Biochemist: The target is a bacterial peroxidase: MDWKTAELNSADQGLCAFAEKLTLTPDGMSKIDIQNLEVLGFSQTAVHDAVQVIGYFNYINRVAEALNIDLEQHVRAWEK

The starting antibody Fv, numbered sequentially along each chain, is: VH: EVQLVQSGAEVKKPGESLKISCKGSGYDIGEYFIHWVRQAPGQRLEWMGSILDEFNVIAYNQKFKDRFVFSLDTSVSTAYLQISSLKAEDTAVYYCARNEDVRFEYWGQGTTVTVSS VL: DIQMTQSPSSVSASVGDRVTITCSASQGDNNYLNWYQQKPGKAPKLLIYHADTLESGVPSRFSGSGSGTDFTLTISSLQPEDFATYYCQYFYSETYTFGGGTKLEIK

Co-folded model of the target and the binder:
């Protein structure tokens, strides 16, 4: 995900930066990050939904890495 | 405590450039938006736009997307407003402000800019 | 873009009077309207945010009301130190828009 080189409106750029921060340095998240999305025009519901989506993809990606699974290809089930 | 301290008054001629500084203390200047607000003599306040270093966002009010450039240097806790090709109508007081949610709770003291021949 | 109409543009009143200032937005659906007081040569000072919430340290004679597109600032009993210009500010669609201001002069 190389969003930093793409031309985005301010709200989309802010959301991408938020998602990257939550993914790479979750221990650095604070209430200020939520507030910044609200200043960019996201409702509290929209922020909550975004966090859920980001968390879900992080979960899925970690499962795939841990199990060495290609999520876009079939996994042969005969080995179980 | 949160403080915003701006650079001093400027007297300039048309066609010149200037750069106003806004030094923040008492917080991490990169984590909050810094807003720029202009007030020409006897006129209303005008929101010029904002910058947030943490999310790499620069948003300009469409009226001010030409000749005005926002920047921020976190190593010296300072936001900048650069104005190029100065015109007489750029004569104004320029404020920086920091929001608390959607309100401007903290303001710099203002920088008076006079553009005259 | 949002148009903010602030009325009146000026008012002359006596100490003890009740003063009402209004702001109307051309569109909007929230209560992100803030009120500021500005004295000559000074930066604006926040009085009220979210239409009706009083900022810490602001006297209780100041109050705000409204939502959506129509908002009101009221000073219930005018004091000599209230001589200033008052501005509303609306946040809508990622943009901040200030009203034209109301200059309050004390007779």
């Amino acid at each position: 995900m190389d969003w930093k080189t793409a031309e985005l409106n301010s709200a989309d750029q802010g959301l991408c930066a938020f998602a990257e921060k939550l993914t790479l340095t979750p221990d650095g998240m604070s209430k200020i990050d939520i507030q910044n999305l609200e200043v960019l025009g996201f409702s509290q519901t929209a922020v909550h939904d975004a966090v859920q989506v980001i968390g879900y993809f992080n979960y899925i990606n970690r499962v795939a890495e841990a199990l060495n699974i290609d999520l876009e290809q079939h996994v042969r089930a005969w080995e179980k | 405590e949160v403080q915003l301290v701006q650079s001093g008054a400027e007297v300039k001629k048309p066609g010149e450039s200037l750069k106003i500084s806004c030094k923040g203390s008492g917080y991490d200047i990169g984590e909050y938006f810094i807003h720029w607000v202009r007030q020409a003599p006897g006129q209303r306040l005008e929101w010029m736009g904002s910058i947030l270093d943490e999310f790499n966002v620069i948003a300009y009010n469409q009226k001010f997307k030409d000749r005005f450039v926002f920047s921020l240097d976190t190593s010296v806790s300072t936001a900048y407003l650069q104005i190029s090709s100065l015109k007489a109508e750029d004569t104004a007081v320029y404020y920086c402000a920091r929001n608390e949610d959607v309100r401007f709770e903290y303001w710099g003291q203002g920088t008076t800019v006079t553009v005259s021949s | 873009d949002i148009q903010m109409t602030q009325s009146p543009s000026s008012v002359s009143a006596s100490v003890g009077d009740r003063v009402t200032i209004t702001c109307s937005a051309s569109q909007g659906d929230n209560n992100y309207l803030n009120w500021y007081q500005q004295k000559p040569g000074k930066a604006p000072k926040l009085l009220i945010y979210h239409a009706d919430t009083l900022e810490s340290g602001v006297p209780s004679r100041f109050s705000g009301s409204g939502s959506g597109t129509d908002f009101t600032l009221t000073i219930s009993s005018l004091q000599p130190e209230d001589f200033a210009t008052y501005y509303c500010q609306y946040f809508y669609s990622e943009t901040y828009t200030f009203g034209g201001g109301t200059k309050l002069e004390i007779k």

Structural biologist: All structures and binding outcomes here are computed predictions, not measurements.

Biochemist: The first step is heavy-chain F33Y, where phenylalanine rests against target N36, V39 and L40. Is binding up, down or flat?

Structural biologist: Far down, in the prediction. No reliable bound arrangement emerges, so the contacts offer no explanation.

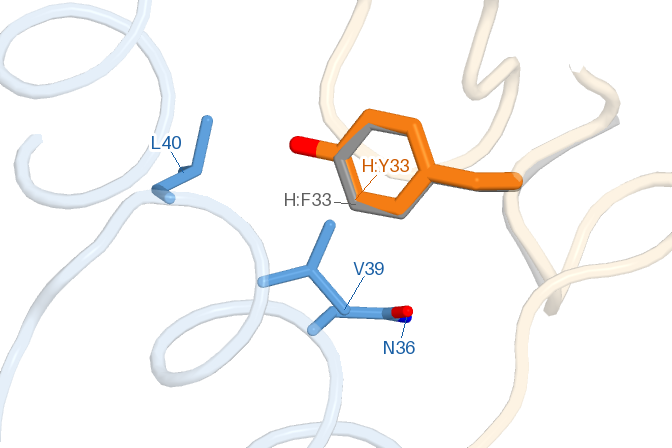
Heavy-chain F33Y, with the old side chain gray, the new one orange, and target N36, V39 and L40 blue. Dashes in these pictures mark polar contacts in a single prediction; some don't hold up in repeat predictions, and the text doesn't count them.

Biochemist: Heavy-chain Y32 touches target I32. Is Y32F a help, a hindrance or neither?

Structural biologist: Neither, as modelled. Phenylalanine keeps that contact, suggesting the hydroxyl adds little.

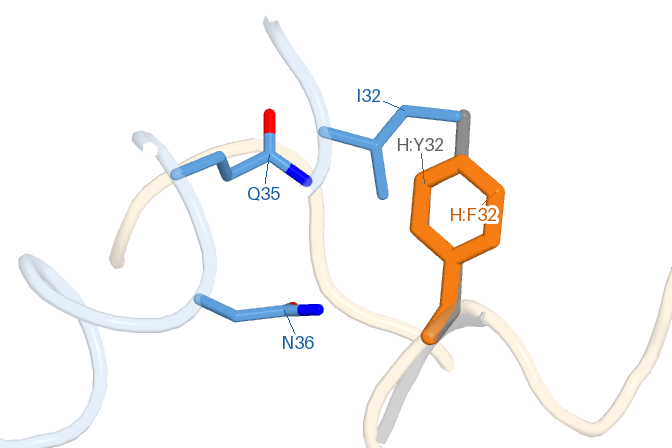
Heavy-chain Y32F beside target I32, Q35 and N36.

Biochemist: Light-chain E94 lies against target L40. What does E94D do to affinity?

Structural biologist: Raises it, by prediction, so this design becomes the template for later replacements. Aspartate only grazes target V39, L40 and G41. Light-chain F91 gains contact with target E38, while heavy-chain E31 loses target I32. A shorter acid may let the loop settle better, though the contacts leave the cause unclear.

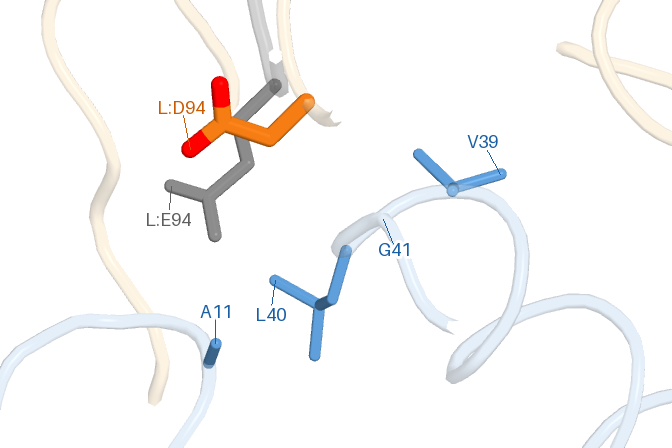
Light-chain E94D beside target A11, V39, L40 and G41.

Biochemist: Heavy-chain V57 meets target S10 and Q13. Which way does affinity move with V57Y?

Structural biologist: Sharply downward, in the prediction. No dependable complex emerges to inspect, but tyrosine may be too bulky beside that helix.

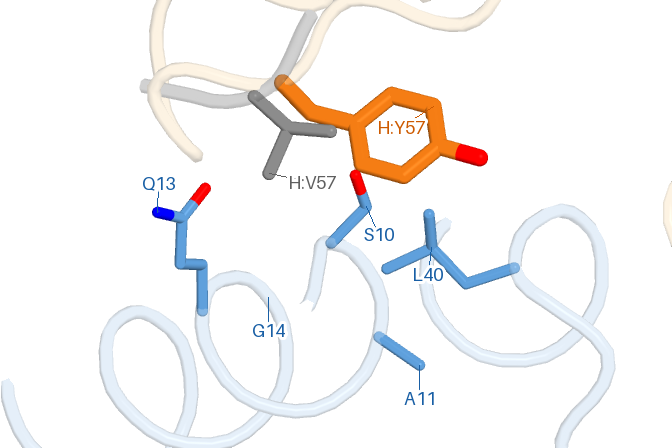
Heavy-chain V57Y beside target S10, A11, Q13, G14 and L40.

Biochemist: Light-chain F91, in CDR-L3, contacts target E38 and V39. What happens with F91H?

Structural biologist: Predicted affinity rises, and F91H joins E94D in the template. Histidine stays against target V39 and hydrogen-bonds to its backbone. The gain probably comes from keeping a flat ring while adding a polar nitrogen, which phenylalanine lacks.

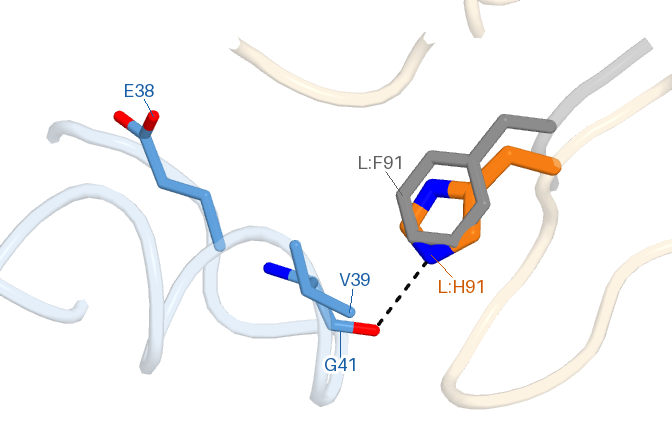
Light-chain F91H beside target E38, V39 and G41.

Biochemist: Heavy-chain E31 hydrogen-bonds through its backbone to target N36. Up, down or flat after E31D?

Structural biologist: Flat, as computed, so the template stays. The bond persists, presumably because it does not depend on side-chain length.

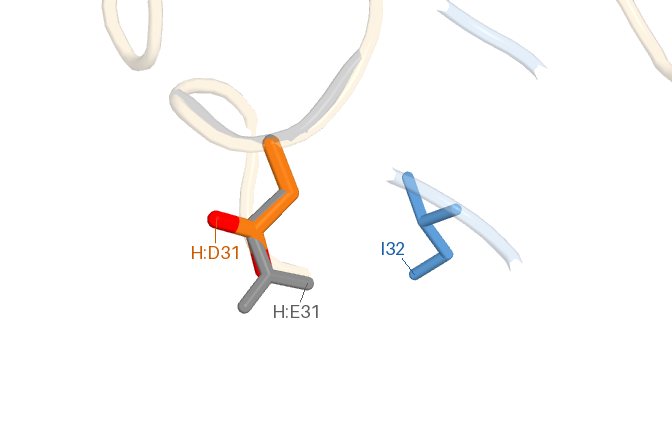
Heavy-chain E31D beside target I32.

Biochemist: And your verdict on heavy-chain E31T, at that same link to target N36?

Structural biologist: Neither help nor hindrance is predicted. Threonine keeps the backbone bond, and heavy-chain E54 adds close contact with target K21. The charge at heavy-chain position 31 seems dispensable.

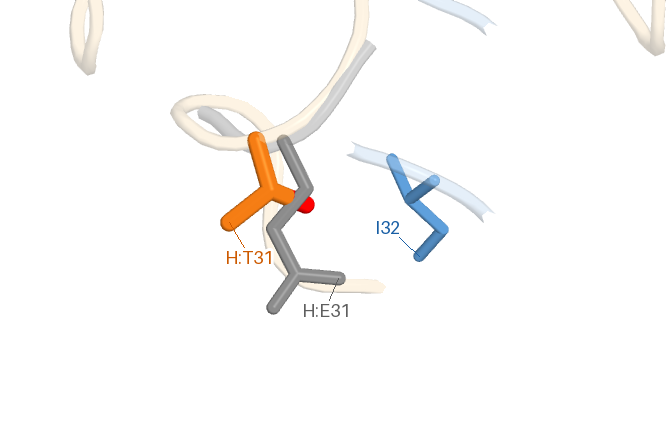
Heavy-chain E31T beside target I32.

Biochemist: Heavy-chain D101 bonds through its backbone to target Q35 and sits near the like-charged target E38. What does D101T do?

Structural biologist: It leaves predicted affinity alone. The bond survives and the two negative charges no longer face each other, so any repulsion was probably mild, or its relief is offset.

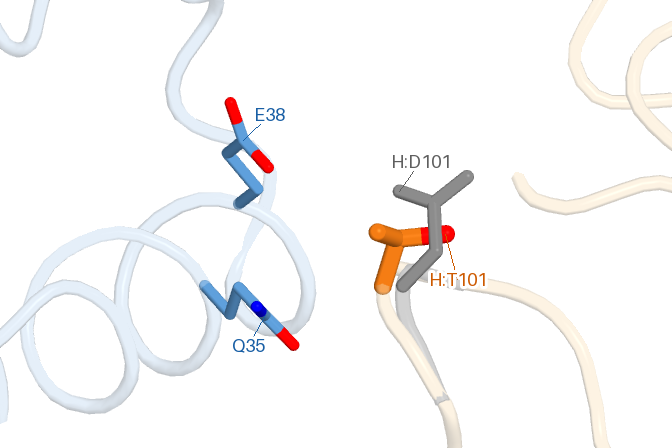
Heavy-chain D101T beside target Q35 and E38.

Biochemist: Heavy-chain Y32G removes the ring that meets target I32. Which direction does affinity take?

Structural biologist: Downward, as modelled. Glycine only brushes target I32 and N36, and heavy-chain F55 loses target D33 and N36. The ring likely supplies contact surface and steadies CDR-H1, whereas glycine adds flexibility.

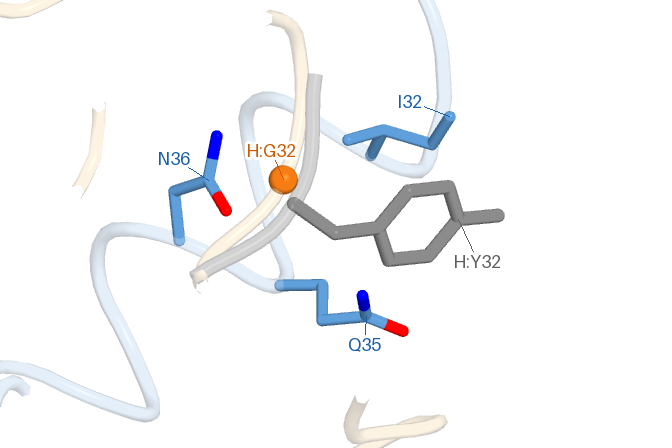
Heavy-chain Y32G beside target I32, Q35 and N36.

Biochemist: Light-chain S93 and target G41 share a hydrogen bond between their backbones. What happens with S93N?

Structural biologist: Computed affinity holds steady, and the template keeps serine. Asparagine makes the same bond, which suggests the main chain does the work here.

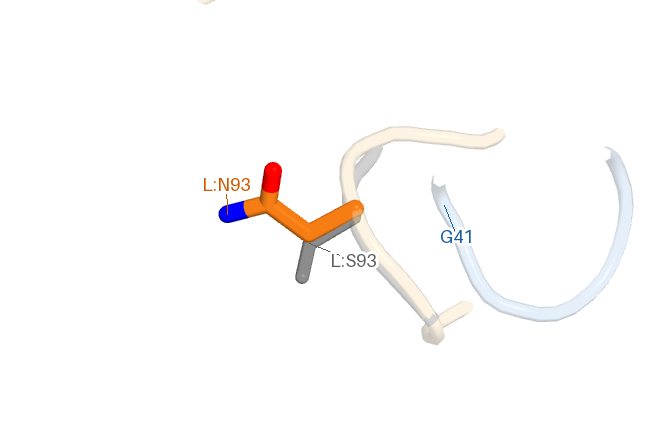
Light-chain S93N beside target G41.

Biochemist: Heavy-chain L52 sits against target N36. Is binding up, down or flat after L52Y?

Structural biologist: Predicted binding is far down. Tyrosine makes only glancing contact with target D33 and N36. Heavy-chain V57 gains target L40, but heavy-chain F55 loses target G14, D33 and N36. The larger ring probably pushes CDR-H2 out of position.

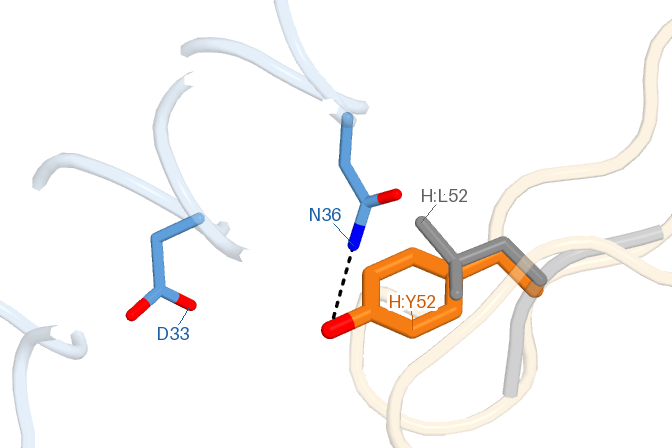
Heavy-chain L52Y beside target D33 and N36.

Biochemist: Heavy-chain Y32 still touches target I32. Does Y32F help or hinder on the present template?

Structural biologist: Neither, really, in the prediction. The contact remains, again suggesting that the ring is enough.

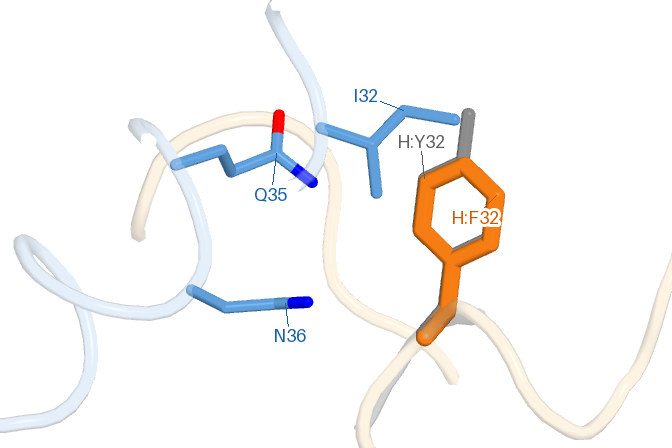
Heavy-chain Y32F beside target I32, Q35 and N36.

Biochemist: Heavy-chain I58 has no consistent contact with the target. What does I58T do to affinity?

Structural biologist: Leaves it alone, as computed. Threonine does not engage the target either, which likely explains the indifference.

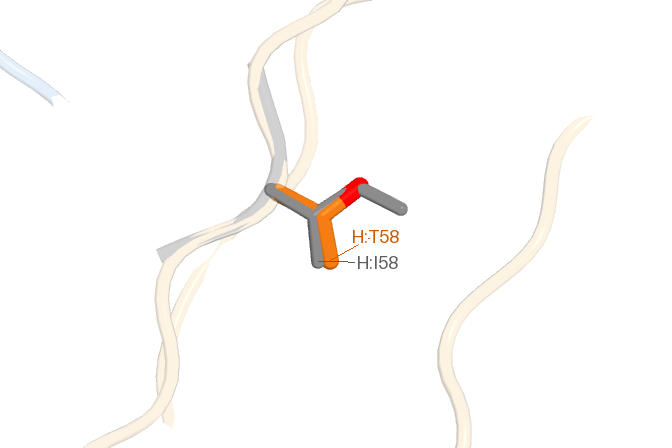
Heavy-chain I58T, with no target residue near enough to draw.

Biochemist: Heavy-chain Y32H replaces the ring against target I32 with a smaller, polar one. Where does affinity move?

Structural biologist: Nowhere; the prediction stays put. Histidine still meets target I32, and heavy-chain E54 adds contact with target K21. Several kinds of ring apparently serve here.

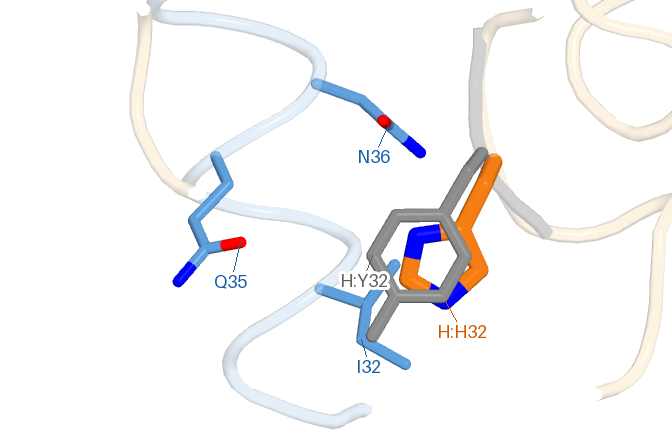
Heavy-chain Y32H beside target I32, Q35 and N36.

Biochemist: Heavy-chain F33 still contacts target N36, V39 and L40. What happens when F33Y enters this template?

Structural biologist: Predicted affinity falls steeply. Tyrosine keeps those contacts and even hydrogen-bonds to the backbone of target N36, while heavy-chain F55 loses target D33. That hardly explains so large a drop. Since both templates suffer, the hydroxyl may cost more through crowding or lost hydration than a bond can repay.

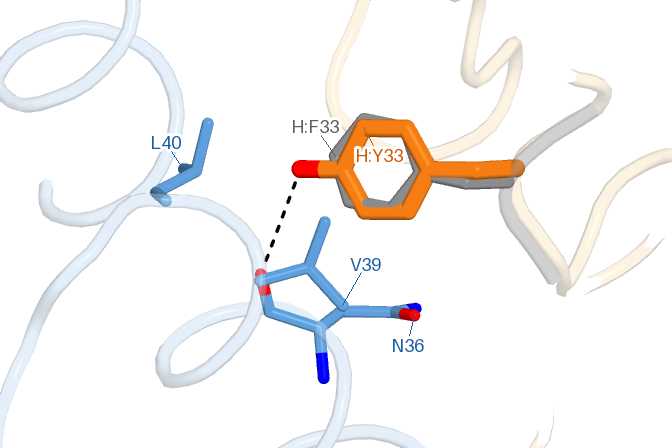
Heavy-chain F33Y beside target N36, V39 and L40.

Biochemist: Heavy-chain F55 nestles among target G14, A17, F18, D33, N36 and L37, with its backbone bonded to target Q13. Up, down or flat after F55W?

Structural biologist: Flat, as modelled. Tryptophan keeps the packing and reaches target L40, but loses the bond to target Q13. Light-chain H91 also gains a bond to the backbone of target E38. The space between the helices seems to accept a larger ring, with gains and losses cancelling.

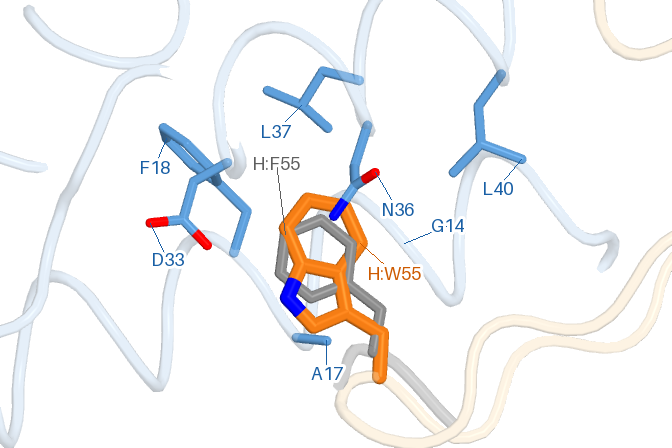
Heavy-chain F55W among target G14, A17, F18, D33, N36, L37 and L40.

Biochemist: What is your verdict on heavy-chain E31V, where glutamate's backbone bonds to target N36?

Structural biologist: Neither help nor hindrance, by prediction. Valine keeps the bond and touches target I32, while heavy-chain E54 adds contact with target K21. As with aspartate and threonine, the backbone appears to matter most.

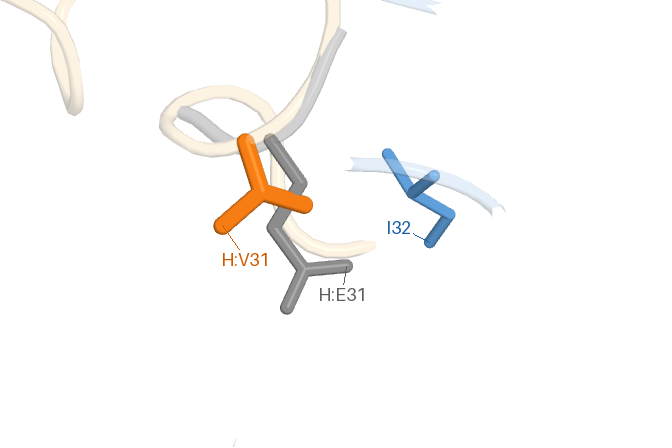
Heavy-chain E31V beside target I32.

Biochemist: Which design is best overall?

Structural biologist: The template carrying light-chain E94D and F91H: VH: EVQLVQSGAEVKKPGESLKISCKGSGYDIGEYFIHWVRQAPGQRLEWMGSILDEFNVIAYNQKFKDRFVFSLDTSVSTAYLQISSLKAEDTAVYYCARNEDVRFEYWGQGTTVTVSS VL: DIQMTQSPSSVSASVGDRVTITCSASQGDNNYLNWYQQKPGKAPKLLIYHADTLESGVPSRFSGSGSGTDFTLTISSLQPEDFATYYCQYHYSDTYTFGGGTKLEIK

It is predicted to bind far better than the start, with a confidently modelled interface. In this complex, light-chain D94 hydrogen-bonds to target S10 and rests against target L40.

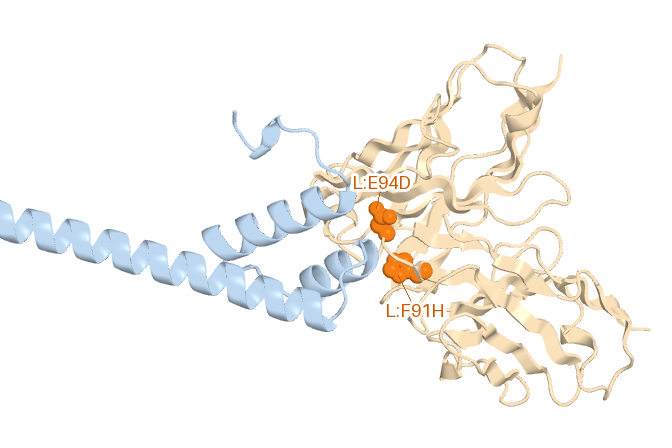
The final complex, with the target pale blue, the binder pale orange, and the side chains from light-chain E94D and F91H as orange spheres.

Biochemist: So what does this target want from a binder?

Structural biologist: The predictions favor closely fitted nonpolar side chains against its helices. On the heavy chain, that means F33 against target N36, V39 and L40, phenylalanine or tryptophan at 55 between the helices, and the smaller L52 and V57 alongside. Heavy-chain position 32 prefers a ring against target I32, whether tyrosine, phenylalanine or histidine.

On the light chain, they favor histidine at 91, able to bond to the backbone of target V39, and the shorter acid, aspartate, at 94. Heavy-chain positions 31 and 101 and light-chain position 93 bond through their backbones and tolerate the replacements tried.

The things to avoid, by these predictions, are tyrosine at heavy-chain 33, 52 or 57, and glycine at heavy-chain 32.